# Fitting a minibinder to tRNA 2-thiouridine synthesizing protein A

The surface this binder covers is a helical face and an adjoining loop, with nonpolar side chains bordered by charged ones. It belongs to tRNA 2-thiouridine synthesizing protein A from Actinomycetes.

Target sequence: MIELDCRGQKCPLPVIRLAQNIGRAEIGDVVRVLADDPAAANDIPAWCRMKKQEFVGSPAPHTFDVRRLS

Starting binder, a 92-residue minibinder: GELLNLLESFKRELKNSGNFKRVIKREFDHVSRAIHRFVREHGKERVFVEFVDFMVVAANDAGFSFDKPPEDGSISDKALAALDEAIRAVEQ

Structure prediction before any mutation:
Amino acid sequence: MIELDCRGQKCPLPVIRLAQNIGRAEIGDVVRVLADDPAAANDIPAWCRMKKQEFVGSPAPHTFDVRRLS
Amino acid sequence: GELLNLLESFKRELKNSGNFKRVIKREFDHVSRAIHRFVREHGKERVFVEFVDFMVVAANDAGFSFDKPPEDGSISDKALAALDEAIRAVEQ
Repeated sequence: MIELDCRGQKCPLPVIRLAQNIGRAEIGDVVRVLADDPAAANDIPAWCRMKKQEFVGSPAPHTFDVRRLS
Repeated sequence: GELLNLLESFKRELKNSGNFKRVIKREFDHVSRAIHRFVREHGKERVFVEFVDFMVVAANDAGFSFDKPPEDGSISDKALAALDEAIRAVEQ
């Protein structure tokens, strides 16, 4: 599982890093993004919707799981 | 509008500078805040996503990583065309 530690980084930077790295995961694998900017809670799911990836959920504070679908 | 003017100015600096890292250090926070404000006010999430796409292409062109900033570099016409998609999304 790829983990991207984006704490301390302002949005949209966590989403940019997610976009740069999601192709390193295999299809079906989860990429975990750690982000403490409050905007990430909206930005990451919005990116997933538009890019047709799966927003799995937020299993802990500041933690966002995205599954690569394509 | 305000975001459109800002994105056009940002594009000009990128095109003229030849130094992606320096332009990003100067402008990224301001552009990012303007995009978030625009999306909050108008609901146009495509602007946000197209800007992200542009940033990925441009960073790859310039050899720039947000994890650890590298040497200065320039971006391609392909990256500038991707920024144009974000600009067009503002106008839609």

All structures and binding outcomes here are computed, not measured. Each trial edits the current lead, which at first is the starting binder.

## Val52→Trp

Val52, in the binder's third helix, rests against the target's Val15 and Ile16. Would Val52→Trp disrupt binding?

Yes, predicted binding is severely disrupted. No reliable bound arrangement emerges, so the new contacts are unknown. The large indole ring probably cannot fit where valine sits.

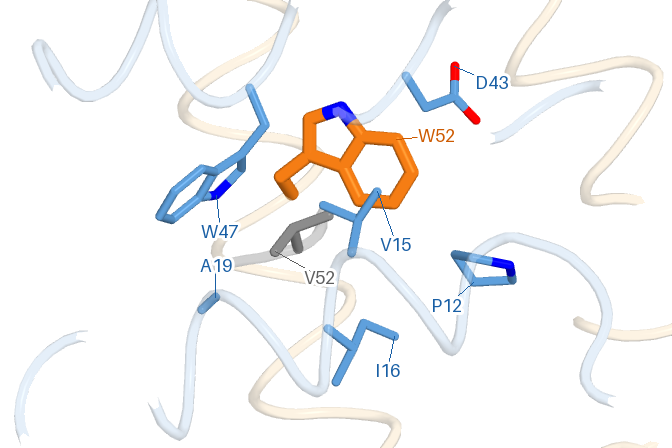
Val52→Trp near the target's Val15, Ile16 and Trp47, with the old side chain gray, the new one orange and target residues blue. The close-ups each come from a single predicted structure, whose polar contacts are dashed; only those that persist from model to model count as bonds in the text.

## Val52→Leu

Would you expect Val52→Leu, at the same spot against the target's Val15 and Ile16, to help engagement?

No, it should hinder engagement. Leucine keeps both partners and also reaches the target's Pro12 and Trp47, but binder Phe48 loses Val15 and binder Val49 loses Trp47. Even a little extra bulk seems to crowd the neighbors.

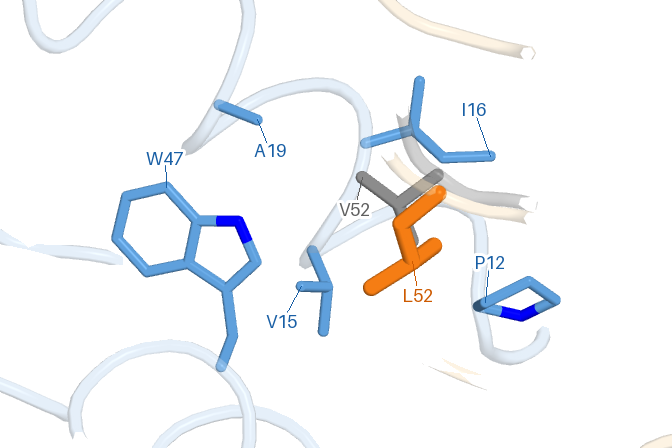
Val52→Leu with the target's Pro12, Val15, Ile16 and Trp47.

## Asn60→Gln

Binder Asn60, late in the third helix, only grazes the target's Gln20. Suppose Asn60→Gln were introduced: what would happen to binding?

Probably little change at all. The longer amide finds no lasting partner, suggesting a peripheral position. The current lead stays.

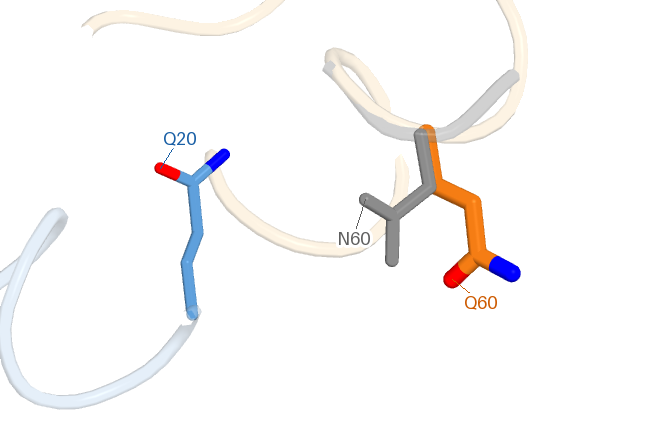
Asn60→Gln beside the target's Gln20.

## Phe48→Lys

Phe48, in the binder's third helix, lies against the target's Pro12, Val15 and Asp43. Quick check on Phe48→Lys: gain, loss, or wash?

A predicted loss. Lysine forms a salt bridge with Asp43 but gives up Pro12 and Val15. Binder His36 loses its hydrogen bond to Asp43 and its contact with target Cys11, and binder Glu45 leaves target Ala46. The new charge pair apparently cannot repay these losses.

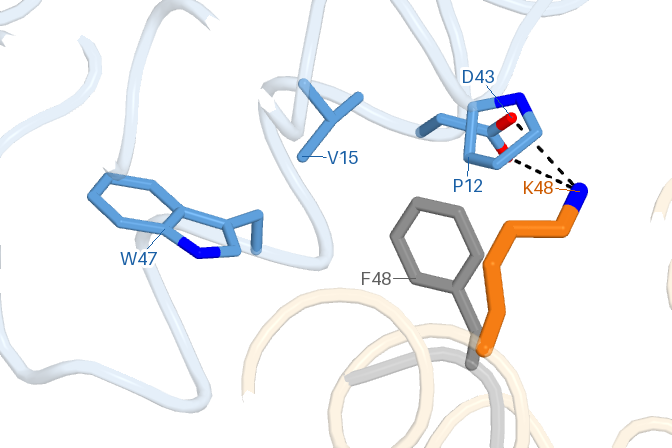
Phe48→Lys with the target's Pro12, Val15 and Asp43.

## Glu45→Asp

Glu45, early in the binder's third helix, touches the target's Ala46 and forms a salt bridge with its Arg49. Is Glu45→Asp a gain-of-affinity edit?

No, predicted affinity is essentially unchanged. The shorter acid loses Ala46 but keeps the salt bridge, so charge may matter more than reach. Glutamate stays.

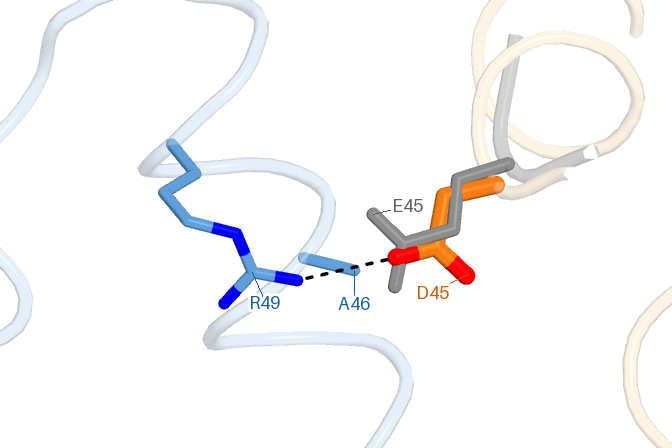
Glu45→Asp with the target's Ala46 and Arg49.

## Val56→Ser

Binder Val56, in the third helix, leans on the target's Gln20. Will the target be bound less tightly after Val56→Ser?

No, about equally tightly in the model. Serine merely brushes the target's Ile16, Ala19 and Gln20, and binder Glu45 loses target Ala46. Valine's packing seems to contribute little, and the edit is not kept.

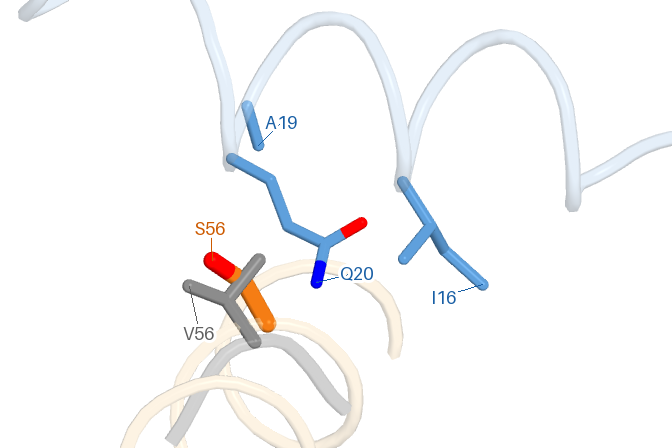
Val56→Ser near the target's Ile16, Ala19 and Gln20.

## Phe48→Leu

Would Phe48→Leu, replacing the binder ring that meets the target's Pro12, Val15 and Asp43, disrupt binding?

No, it enhances predicted binding, and this design becomes the current lead. Leucine retains Pro12 and Asp43 while letting go of Val15. Taken with the lysine result, this suggests that the site prefers a nonpolar side chain and seats a compact one more easily.

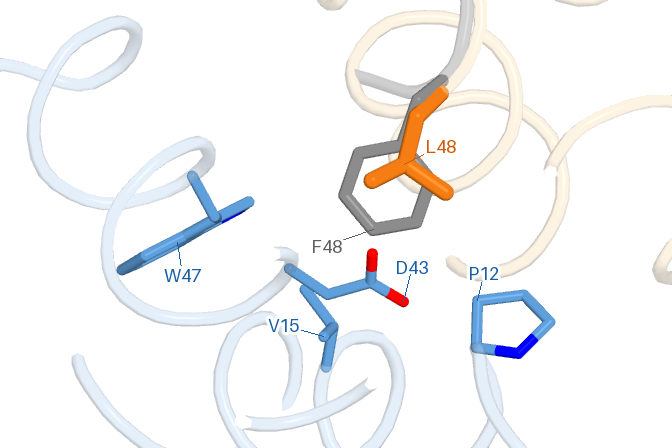
Phe48→Leu with the target's Pro12, Val15 and Asp43.

## Phe51→Leu

Phe51, in the binder's third helix, sits against the target's Pro12. Would you expect Phe51→Leu to help engagement?

No, it should hinder engagement badly. Leucine makes no persistent target contact, although binder Ser32 gains a hydrogen bond to the backbone of target Cys11. Aromatic rings stack well on proline, and leucine probably lacks the reach and flat face to do that job.

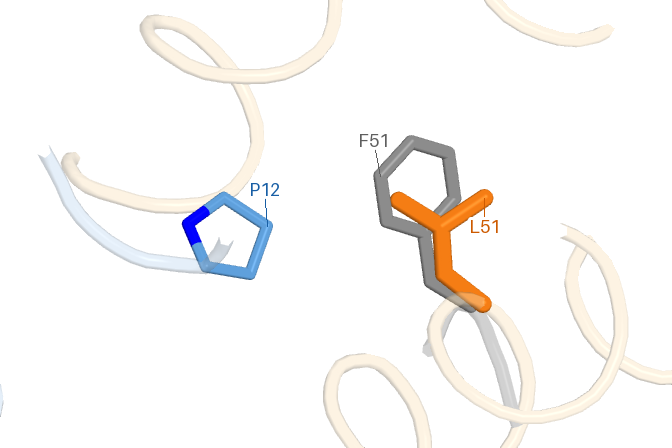
Phe51→Leu beside the target's Pro12.

## Ala59→Ser

Binder Ala59, late in the third helix, has only glancing contact with the target's Gln20. Suppose Ala59→Ser were introduced: what would happen?

Predicted binding hardly moves. Serine skims Gln20 just as lightly, so its hydroxyl seems to add nothing useful. Alanine stays.

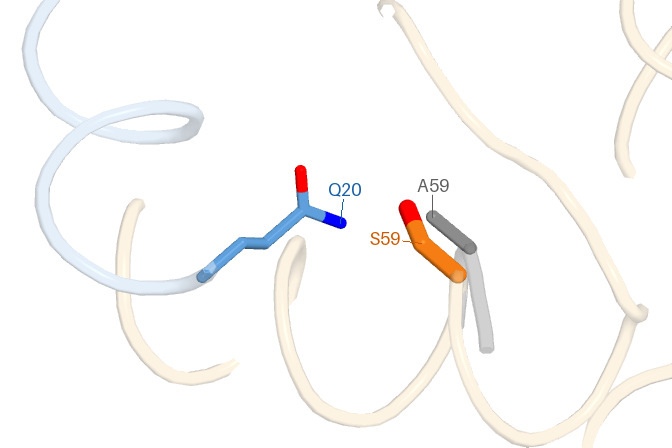
Ala59→Ser beside the target's Gln20.

## Met55→Ile

Met55, in the binder's third helix, contacts the target's Ile16. Quick check on Met55→Ile: gain, loss, or wash?

A large predicted gain, and the design, still carrying Leu48, becomes the current lead. Isoleucine keeps the Ile16 contact. In the binder's second helix, Ser32 now meets target Pro12 and His36 meets target Ala39, while binder Phe66 leaves target Ile16 and Arg17. The stiffer, branched side chain may let the helices settle more snugly on the target.

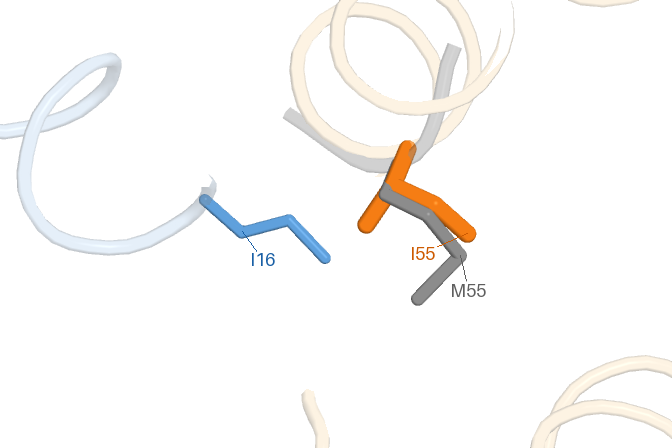
Met55→Ile against the target's Ile16.

## Glu91→Leu

Glu91, in the binder's fourth helix, has no regular contact with the target. Is Glu91→Leu a gain-of-affinity edit?

No, it sharply reduces predicted affinity. Leucine also stays clear of the target. Binder Asn60 and the backbone of binder Phe64 gain hydrogen bonds to target Gln20, and Phe66 regains Ile16. These contacts do not explain the drop.

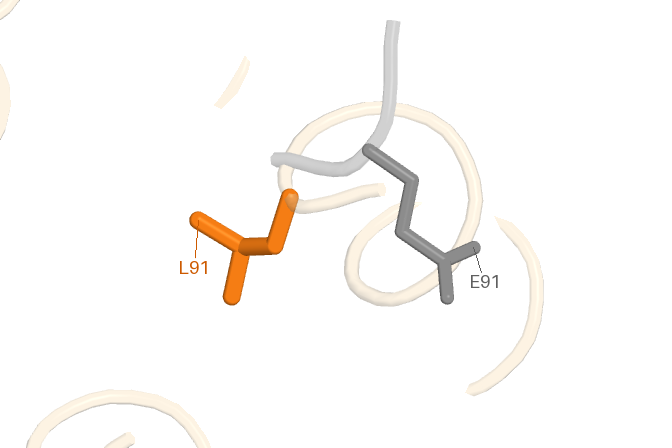
Glu91→Leu, with no target residue close enough to be drawn.

## Ser74→Pro

Ser74 lies in a binder loop, without any lasting target contact. Will the target be bound less tightly after Ser74→Pro?

Yes, much less tightly, by prediction. Proline gains no target partner, while binder His36 loses target Ala39 and binder Phe51 loses target Pro12. Proline restricts the backbone, so it may reshape the loop and disturb the interface indirectly.

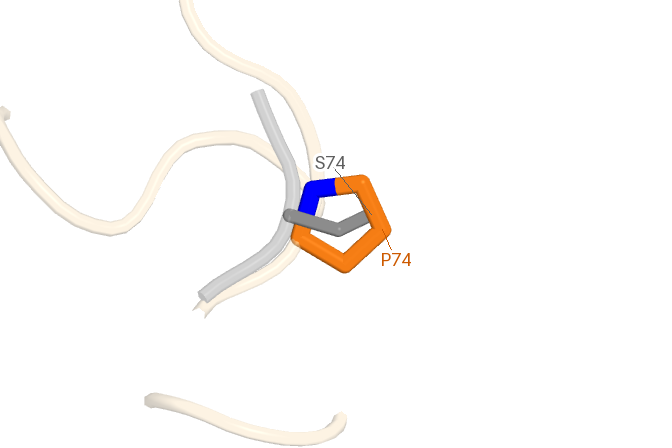
Ser74→Pro, with no target residue near enough to show.

## Glu45→Lys

Binder Glu45 still touches the target's Ala46 and pairs with its Arg49. Would Glu45→Lys disrupt binding?

Yes, modelled binding is strongly disrupted. Lysine keeps Ala46, but the salt bridge disappears and binder His36 loses target Ala39. Gains elsewhere, including a salt bridge from binder Asp67 to target Arg17, do not compensate. Replacing attraction to Arg49 with a like charge is the probable cause.

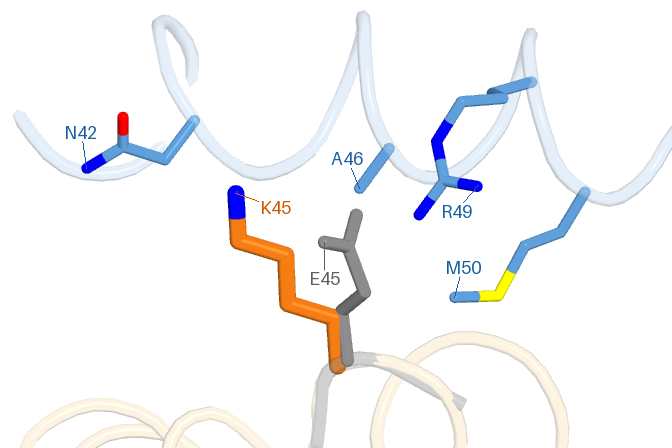
Glu45→Lys with the target's Ala46 and Arg49.

## Glu45→Arg

Would you expect Glu45→Arg, again replacing the binder's partner for target Ala46 and Arg49, to help engagement?

No, it should greatly hinder engagement. Arginine touches the target's Asn42 and Ala46 and forms a salt bridge with its Asp43, but the Arg49 pairing is gone. Binder His36 again loses Ala39, while the binder backbone gains hydrogen bonds to target Gln20. With aspartate tolerated and both bases costly, this position appears to need a negative charge.

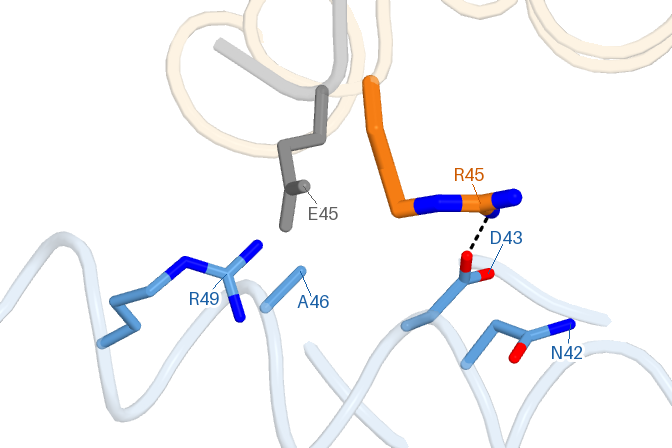
Glu45→Arg among the target's Asn42, Asp43, Ala46 and Arg49.

## His36→Lys

His36, in the binder's second helix, nestles against the target's Cys11, Pro12, Ala39 and Asp43, and hydrogen-bonds to Asp43. Suppose His36→Lys were introduced: what would happen to binding?

It would probably weaken a great deal. Lysine forms a salt bridge with target Asp37 and, of the old partners, keeps only Ala39. Binder Phe28 also loses Pro12, and scattered gains along the third helix do not offset the losses. Histidine's ring likely combines packing and hydrogen bonding in a way a flexible chain cannot.

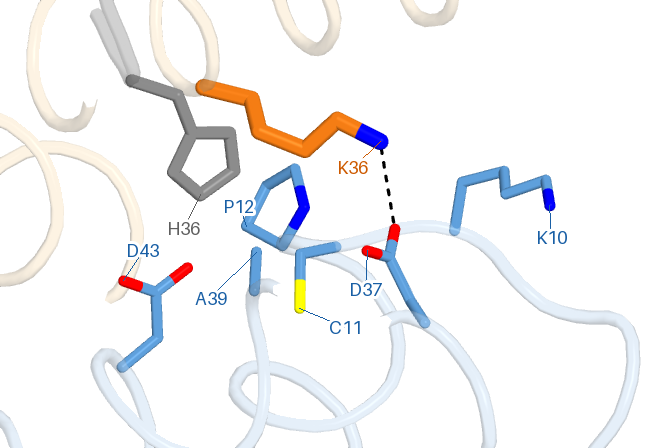
His36→Lys near the target's Cys11, Pro12, Asp37, Ala39 and Asp43.

## Val49→Leu

Val49, in the binder's third helix, rests on the target's Trp47 and Met50. Quick check on Val49→Leu: gain, loss, or wash?

A predicted wash. Leucine keeps both partners and adds target Ala46, but binder Arg46 loses Met50. The changes may simply cancel, and valine stays.

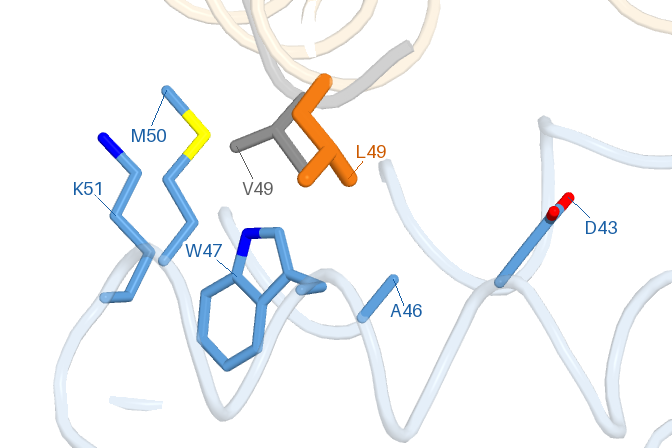
Val49→Leu with the target's Ala46, Trp47 and Met50.

## The resulting design

The best design overall carries Phe48→Leu/Met55→Ile. Its interface is confidently modelled, and its predicted binding is far better than that of the starting binder.

Final sequence: GELLNLLESFKRELKNSGNFKRVIKREFDHVSRAIHRFVREHGKERVLVEFVDFIVVAANDAGFSFDKPPEDGSISDKALAALDEAIRAVEQ

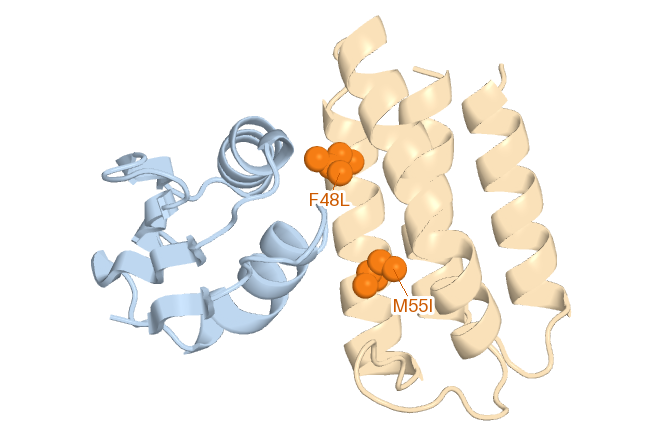
The whole final complex, with the target pale blue, the binder pale orange and the side chains that differ from the start as orange spheres.

## What this target wants

The predictions favor closely fitted nonpolar side chains over the target's Pro12, Val15 and Ile16. On the binder, that means leucine at 48, an aromatic ring at 51, a small valine at 52 and a branched isoleucine at 55. Position 49 accepts valine or leucine against the target's Trp47 and Met50.

Around this core, they favor histidine at binder position 36, hydrogen-bonded to target Asp43, and an acid at 45, facing target Arg49. Binder positions 56, 59 and 60, near target Gln20, tolerate the small changes tried. Binder Phe28, Ser32, Arg46, Asp53 and Phe66 also contact the target, but their preferences are untested.

The predictions argue against extra bulk at binder position 52, losing the ring at 51, and positive charge at 36, 45 or 48, even when it makes a new salt bridge. They also disfavor proline at 74 and leucine at 91, although neither touches the target.